The site considered here, on a bacterial DUF302 domain-containing protein, posed a problem of mixed chemistry: an antibody had to accommodate a charged loop, a largely nonpolar loop and the side of a helix at once. All structures and binding effects described here were computational estimates, and none was tested by experiment.

Target sequence: MKQMMLQEKYPVFVLELGKNETSCKTVDDIAAKLKEKIAADKRVAWIAEFDHYAHTQKLGGEIAPEIKAAKNLVFCFGLALPNPNVLAVRPRSIGIADCGEKFVINFMEAPMKPANEAMESWAKALKDLG

Starting antibody Fv: VH: QITLKESGPTLVKPTQTLTLTCTFSGFSLATSLVLASWIRQPPGKALEWLASILTSDKKSNNPSLKSRLTVTKDTSKNQVVLTMTNMDPVDTATYYCARIDPENTLYFPFDIWGQGTLVTVSS VL: DIQMTQSPSSLSTSVGDRVTITCRASQDILSYLAWYQQKPGKAPKLLIYAADTLQSGVASRFSGSGSGTDFTFTISSLQPEDVATYFCQQDHSYPDTFGQGTKLEIK

Modelled complex:
């Protein structure tokens, strides 16, 4: 994955995954594989899947032409709520976009190093061909 | 000072059900969310994880033992209980309970162990 | 299940020597690996978690390194009280799995 600065300020991890580099054919295929990784990890709990494409359509919002489908997977690291400030950084989300010839998988950098390592490892595992 | 102590029978006949209790001291299960686990060690062999429990709805069993294992938490007695059905001589081992630090939620090492109890399965 | 393979199975060395033990996971476990010391007839004692983080109250001569599938445990200068069996454990996913152990002895 690449680290980059969204709007020159917000650190994000991005994977551009060619459809020929993965056995996944749809955003739902990617979501299913990431949910398996989340379920296998003892320190993370699944929360929800958010269809961001359908949400934007319902609002009448403009969608960039290259985006054919988009979802956010929402999940949370940790078993405890040690203080109120963790709410600013939990839960986490991974974005998935179908951009025709490729998928784009991304997430905002978490302040917890193990969370970034886990999300990056899950995303990299999607590249299972070639 | 936190301690864990296993208690239960030391000799069990084949086909019987084993029930082991882990009692926490110096720490309250009623006021804290604690991940507790059962681990066994056959004589001269590697450790084998059996089960972990966080809550009645959040527990995991070793799939190699399938439905033989039941783990429960009784916060009123400060105890975690393991039940293992259909005991066989190959289940002879030292049985440990262990916990994971309730305030550390990103790494799940077993930071405190009980002394262990040897359970012999023999006719 | 994730298999954990340790090397060597036993080791005999002298006080003051550097000791190195390796642990290999059958699949990527990131940095979710712990090291334990077990003396005969005793419960295991946690030494290192997160591959490289020393547990509170553990002597600084113990250290760990690695990520992914290959991990190393080191005693920088062996002491007489370090005679024990050492083993790794993956902490990534259920079922938790343990290495078979390395028996450490002093010549």
């Amino acid at each position: 994955m690449k680290q980059m600065m969204l709007q020159e300020k917000y650190p994000v991890f991005v994977l551009e995954l060619g459809k020929n580099e993965t056995s996944c054919k749809t955003v739902d295929d990617i979501a299913a594989k990431l949910k398996e990784k989340i379920a296998a990890d003892k320190r993370v709990a699944w929360i929800a899947e958010f269809d961001h494409y359908a949400h934007t359509q319902k609002l009448g919002g403009e969608i960039a032409p290259e985006i054919k489908a988009a979802k956010n997977l929402v999940f949370c690291f940790g078993l405890a709520l040690p203080n109120p400030n963790v709410l600013a950084v939990r839960p986490r989300s991974i974005g998935i976009a179908d951009c025709g010839e490729k998928f784009v998988i991304n997430f905002m950098e978490a302040p917890m190093k193990p969370a970034n390592e886990a999300m990056e490892s899950w995303a990299k595992a999607l590249k299972d061909l070639g | 000072q936190i301690t864990l102590k296993e208690s239960g029978p030391t000799l069990v006949k084949p086909t019987q059900t084993l029930t082991l209790t882990c009692t926490f001291s110096g720490f309250s299960l009623a006021t804290s969310l604690v991940l507790a686990s059962w681990i066994r060690q056959p004589p001269g062999k590697a450790l084998e994880w059996l089960a972990s429990i966080l809550t009645s709805d959040k527990k995991s069993n070793n799939p190699s033992l399938k439905s033989r294992l039941t783990v429960t938490k009784d916060t009123s007695k400060n105890q975690v209980v393991l039940t293992m059905t259909n005991m066989d001589p190959v289940d002879t081992a030292t049985y440990y309970c262990a916990r994971i630090d309730p305030e550390n939620t990103l790494y799940f090492p077993f930071d405190i162990w009980g002394q262990g109890t040897l359970v012999t399965v023999s006719s | 299940d994730i298999q954990m393979t340790q090397s060597p199975s036993s080791l005999s060395t002298s006080v003051g020597d550097r000791v190195t033990i390796t642990c290999r996971a059958s699949q990527d476990i990131l940095s979710y690996l712990a090291w334990y010391q077990q003396k005969p007839g005793k419960a295991p004692k946690l030494l290192i978690y997160a591959a490289d983080t020393l547990q509170s109250g553990v002597a600084s001569r113990f250290s760990g390194s690695g990520s992914g599938t290959d991990f190393t445990f080191t005693i920088s200068s062996l002491q007489p009280e370090d005679v024990a069996t050492y083993f790794c454990q993956q902490d990534h996913s259920y079922p938790d799995t343990f290495g078979q152990g390395t028996k450490l002895e002093i010549k």

Heavy- and light-chain residues carry the prefixes H: and L:, and target residues carry none. Numbering is sequential along each chain rather than following an antibody scheme.

In the starting model, L:D91 and L:D96 formed salt bridges with R43 and K42, respectively. H:L106 lay against F77, M112 and P114, while H:F108 spanned K42, R43 and L79. Each design was built from, and compared with, the best one so far, termed the incumbent.

## Design 1: L:S93

Changing S to Q at position L:93, in CDR-L3, gave a variant predicted to bind more weakly than the starting design. The serine had rested against A40. The longer glutamine may have lacked room there, although the variant could not be placed reliably enough to confirm this.

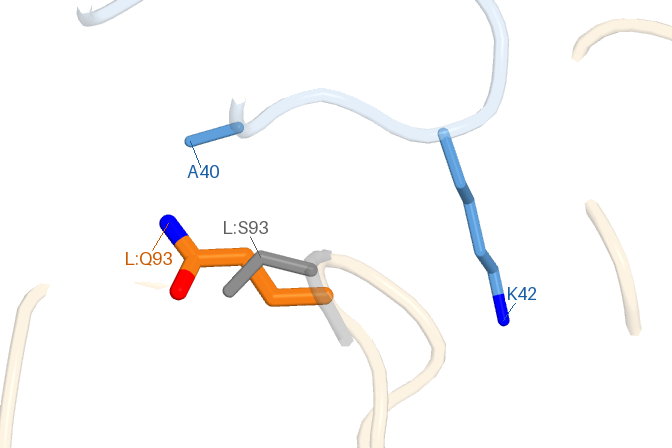
S to Q at position L:93, with the old side chain in gray, the new one in orange, and target residues A40 and K42 in blue. Dashes in these pictures mark polar contacts in a single prediction; a bond that most other predictions lack is treated as absent in the text.

## Design 2: CDR-H3 and the light chain

Once T to H at position H:105, L to Q at H:106, D to R at L:28 and S to Y at L:93 were introduced, the antibody became a weaker predicted binder. Its binding geometry was uncertain. Polar glutamine plausibly suited the patch of F77, M112 and P114 less well than leucine, but the loss could not be assigned to any single edit.

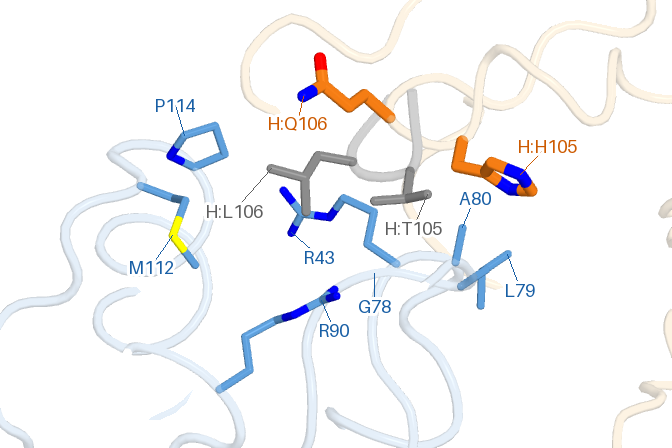
L to Q at position H:106 and T to H at H:105, with target residues including R43, L79, M112 and P114.

## Design 3: CDR-L1, CDR-L3 and CDR-H3

For Y to V at position H:107, D to P at L:28, L to P at L:30 and S to E at L:93, the affinity estimate went down. H:Y107 had contacted P114, and L:L30 had contacted A118 and S121. No dependable complex emerged, so lost helix contacts, distortion by the prolines and crowding near A40 all remained possible causes.

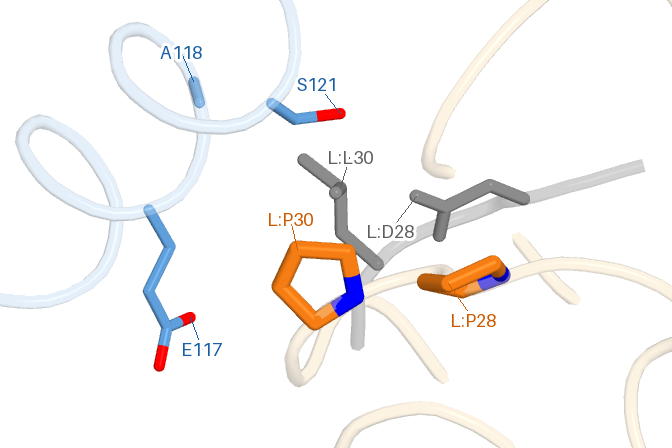
L to P at position L:30 and D to P at L:28, beside target residues E117, A118 and S121.

## Design 4: L:Y94

Introduced into CDR-L3, Y to V at position L:94 compromised the predicted affinity. The tyrosine had lain against K42. An aromatic ring can cover a lysine's hydrocarbon stem, which valine was probably too short to do, though the variant's placement was unresolved.

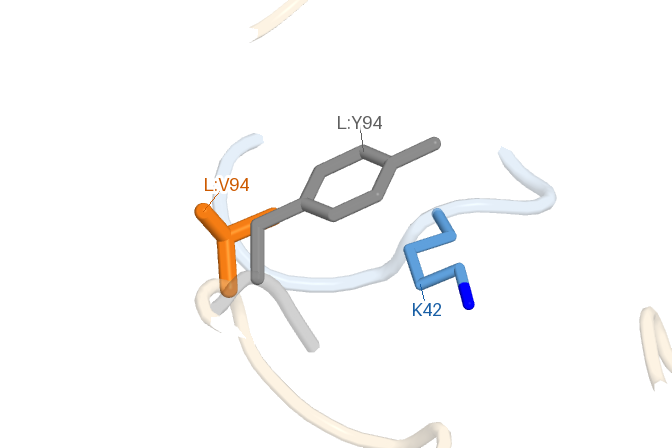
Y to V at position L:94 near target residue K42, with the variant overlaid on the earlier design's pose.

## Design 5: L:S93

Against the incumbent, still the starting design, the variant with S to N at position L:93 was predicted to bind less tightly. Its orientation on the target was again uncertain. Taken with design 1, the result suggested that even a short amide was a poor substitute for the small serine beside A40.

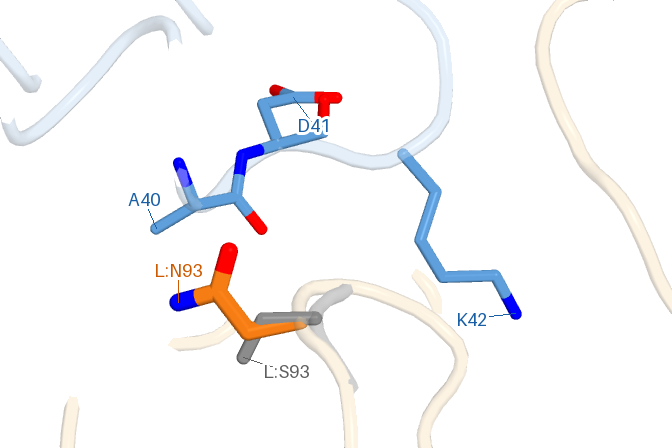
S to N at position L:93, superimposed on the earlier design's pose, with target residues A40, D41 and K42.

## Design 6: L:L30

With L to V at position L:30, in CDR-L1, the antibody became a tighter predicted binder and the new incumbent. Leucine had contacted A118 and S121, whereas valine met E117 and A118. Neighboring L:S31 gained a hydrogen bond to E117, while L:Y32 lost contact with P114. The shorter side chain may have let the loop settle more favorably against the helix.

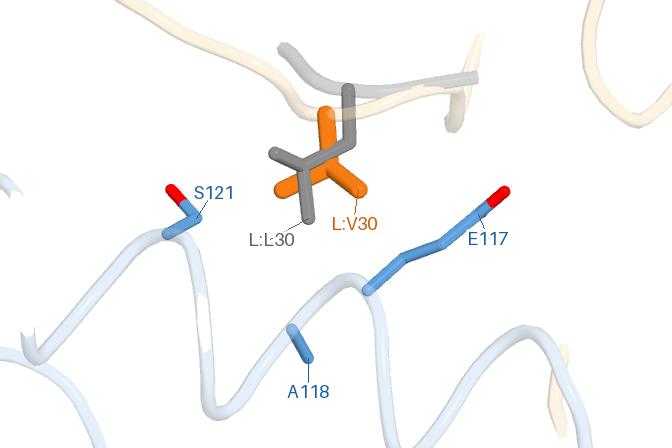
L to V at position L:30, with target residues E117, A118 and S121.

## Design 7: H:F108

For F to W at position H:108, in CDR-H3, the affinity estimate was essentially flat, and phenylalanine was retained. Tryptophan met the same K42, R43 and L79, and H:L106 gained contact with A115. The site apparently accommodated a larger ring without rewarding it.

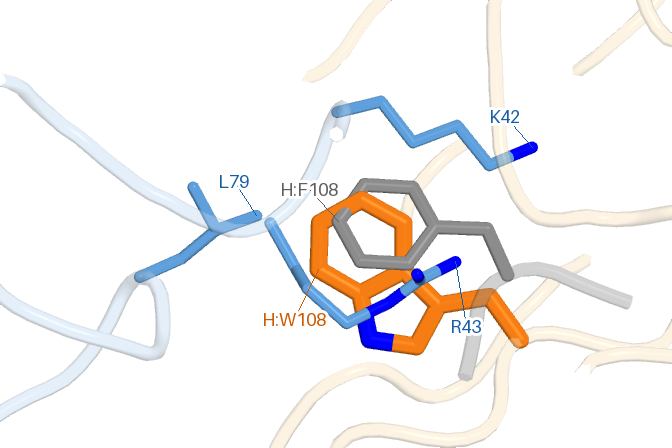
F to W at position H:108, among target residues K42, R43 and L79.

## Design 8: H:T105

Introduced into CDR-H3, T to V at position H:105 lowered the predicted affinity and was not kept. Threonine had fitted against G78 and A80 in the incumbent, but valine only grazed G78. Because these side chains are similar in shape, the hydroxyl probably mattered, perhaps by supporting the local loop conformation.

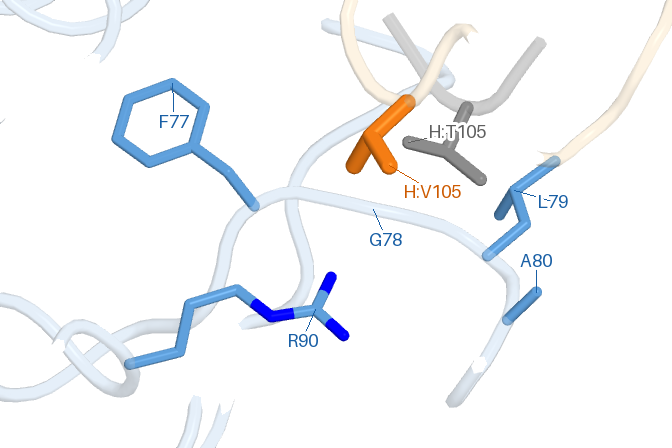
T to V at position H:105, with target residues F77 to A80 and R90.

## Design 9: H:L33

The variant with L to F at position H:33, in CDR-H1, was predicted to bind more tightly than the incumbent and replaced it. Leucine had made no persistent target contact, whereas phenylalanine reached L79 and A80. The larger ring presumably buried more of this nonpolar loop.

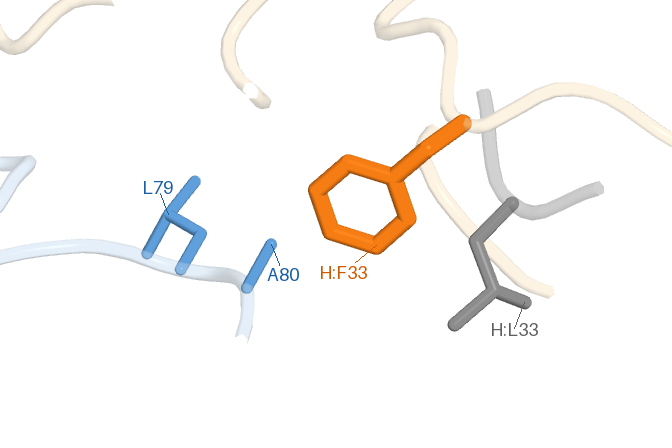
L to F at position H:33, beside target residues L79 and A80.

## Design 10: H:F108

Once F to L at position H:108 was introduced, predicted binding was about the same, and the incumbent stood. Leucine preserved the contacts with K42, R43 and L79, suggesting that aromaticity was dispensable. A new contact between H:T105 and L79 and a backbone hydrogen bond from L:H92 to R43 brought no evident net benefit.

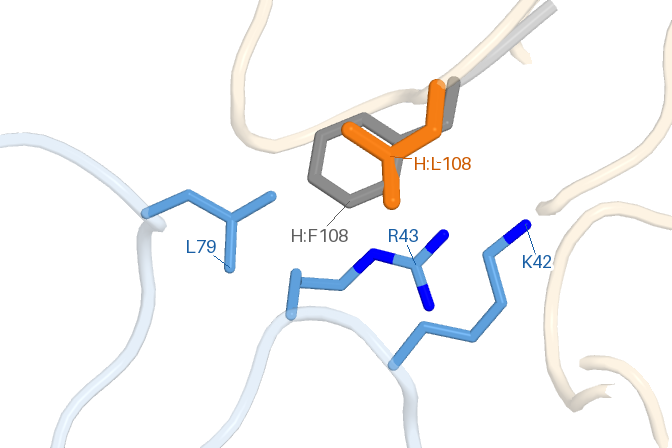
F to L at position H:108, with target residues K42, R43 and L79.

## Design 11: H:P102

For P to I at position H:102, in CDR-H3, computed affinity stayed roughly level, and the edit was set aside. Proline had only brushed L79, while isoleucine sat against L79 and A80. However, H:F33 exchanged L79 for P82, so the edit may have mainly redistributed the nonpolar contact.

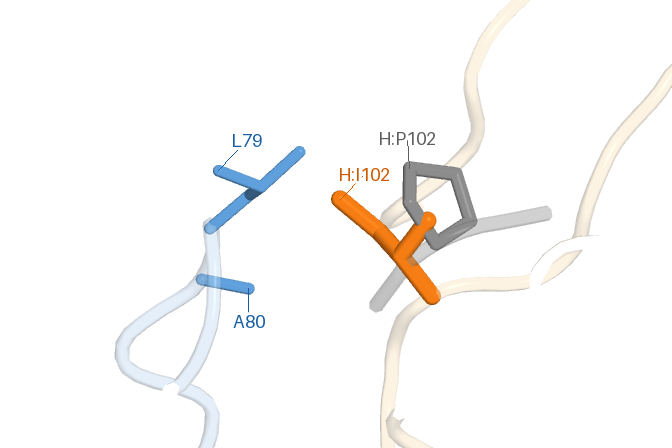
P to I at position H:102, beside target residues L79 and A80.

## Design 12: H:F108

Introduced into the incumbent, F to H at position H:108 severely compromised the predicted affinity and was discarded. Histidine still met K42 and L79 but lost R43. Since tryptophan and leucine had both been tolerated, the likely cause was the more polar ring, a poor partner for the hydrocarbon portions of these target side chains.

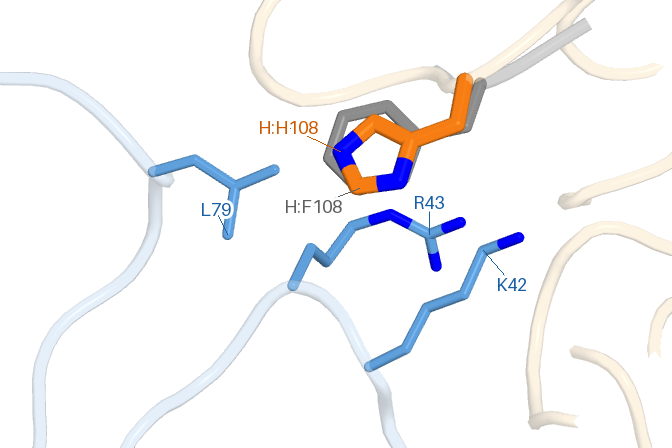
F to H at position H:108, among target residues K42, R43 and L79.

## Design 13: CDR-H3 and CDR-L1

A variant combining I to T at position H:100, P to I at H:102, F to L at H:108 and V to L at L:30 was predicted to bind more tightly and became the incumbent. H:I102 covered L79 and A80 as H:F33 shifted from L79 to P82, and H:L108 kept the phenylalanine's partners. H:L106 gained A115, and L:H92 gained a backbone hydrogen bond to R43. The restored L:L30 kept A118 but lost E117, while neither residue at H:100 engaged the target steadily.

These contacts did not readily explain the gain. The H:102 and H:108 edits had each been neutral alone, and valine had earlier been preferred at L:30. Cooperation among the edits and an indirect effect of H:T100 were both possible.

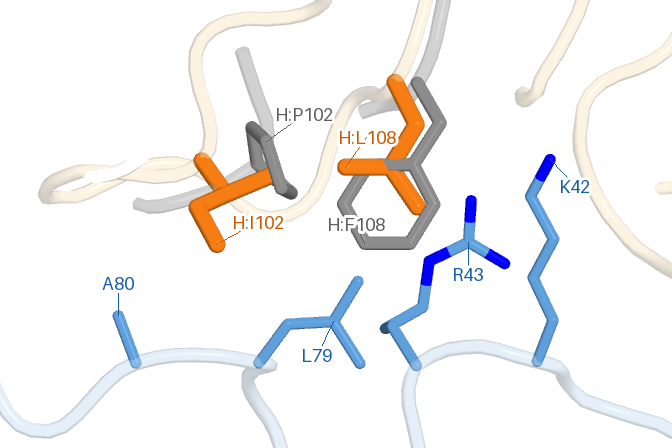
F to L at position H:108 and P to I at H:102, with target residues K42, R43, L79 and A80.

## Design 14: CDR-H2 and the light chain

With S to Y at position H:60, Y to F at L:32, H to D at L:92 and S to D at L:93, the antibody became a far weaker predicted binder, and the incumbent remained. L:D92 formed a salt bridge with R43 but gave up the histidine's contact with D41 and its backbone hydrogen bonds to K42 and R43. L:D93 lost the serine's hydrogen bond to the A40 backbone. L:F32 kept the tyrosine's contacts, and H:Y60 scarcely reached L79.

Elsewhere, new contacts formed with E117 and S121, but H:L108 lost R43 and L:D28 lost its hydrogen bond to S121. Disrupted hydrogen bonding along CDR-L3 was a plausible cause, although none of these edits was tested alone.

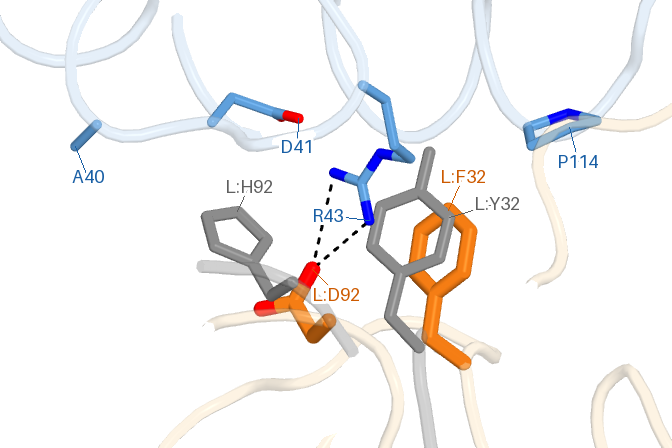
H to D at position L:92 and Y to F at L:32, with target residues A40, D41, R43 and P114.

## Design 15: L:Y32

For Y to D at position L:32, in CDR-L1, the affinity estimate fell sharply, and tyrosine was retained. Its ring had rested against R43 and P114. Aspartate formed a salt bridge with R43 but sat near the likewise negative D41. H:L106 and H:L108 also lost their hold on R43, including the former's backbone hydrogen bond. Repulsion and disturbed packing probably outweighed the new ion pair.

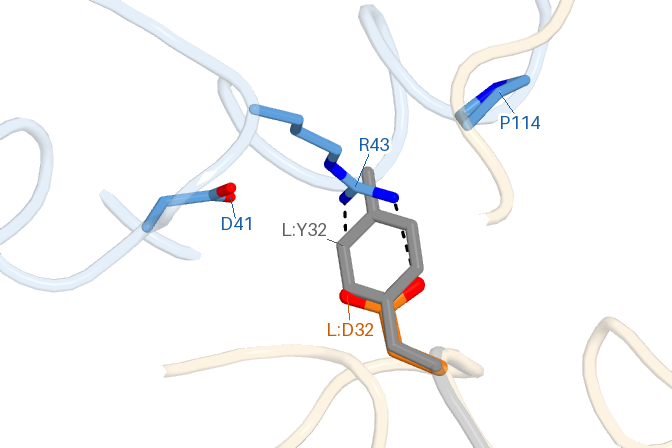
Y to D at position L:32, with target residues D41, R43 and P114.

## What the predictions favored

Design 13 was the best overall, with predicted binding far stronger than that of the starting antibody. It differed by L to F at position H:33, I to T at H:100, P to I at H:102 and F to L at H:108, and its interface was modeled with confidence.

Final sequence: VH: QITLKESGPTLVKPTQTLTLTCTFSGFSLATSFVLASWIRQPPGKALEWLASILTSDKKSNNPSLKSRLTVTKDTSKNQVVLTMTNMDPVDTATYYCARTDIENTLYLPFDIWGQGTLVTVSS VL: DIQMTQSPSSLSTSVGDRVTITCRASQDILSYLAWYQQKPGKAPKLLIYAADTLQSGVASRFSGSGSGTDFTFTISSLQPEDVATYFCQQDHSYPDTFGQGTKLEIK

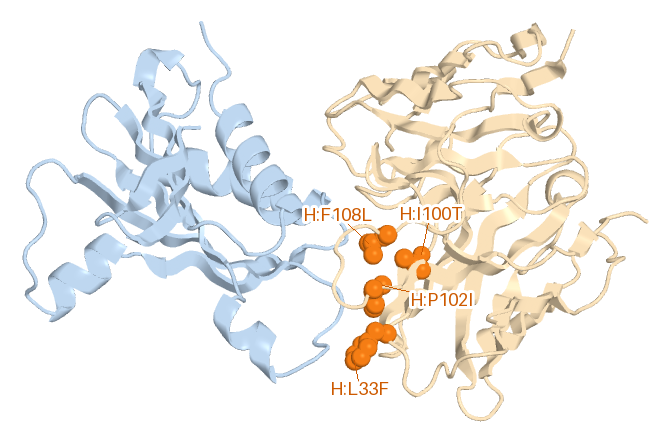
The whole final complex, with the target in pale blue, the binder in pale orange and the side chains that differ from the start as orange spheres.

At the charged loop, the predictions favored salt bridges surrounded by close packing. L:D91 and L:D96, never varied, paired with R43 and K42, alongside aromatic rings at L:32 and L:94 and a hydrophobic F, W or L at H:108. L:H92 and the small L:S93 supplied hydrogen bonds. On the nonpolar surface, the favored arrangement had phenylalanine at H:33, threonine at H:105 and leucine at H:106, with isoleucine accommodated at H:102. The helix was met by H:Y107, L:D28 and valine or leucine at L:30.

The predictions disfavored larger residues at L:93, valine at L:94 or H:105, and histidine at H:108. They also argued against adding acidic groups around R43 at the expense of existing packing and hydrogen bonds.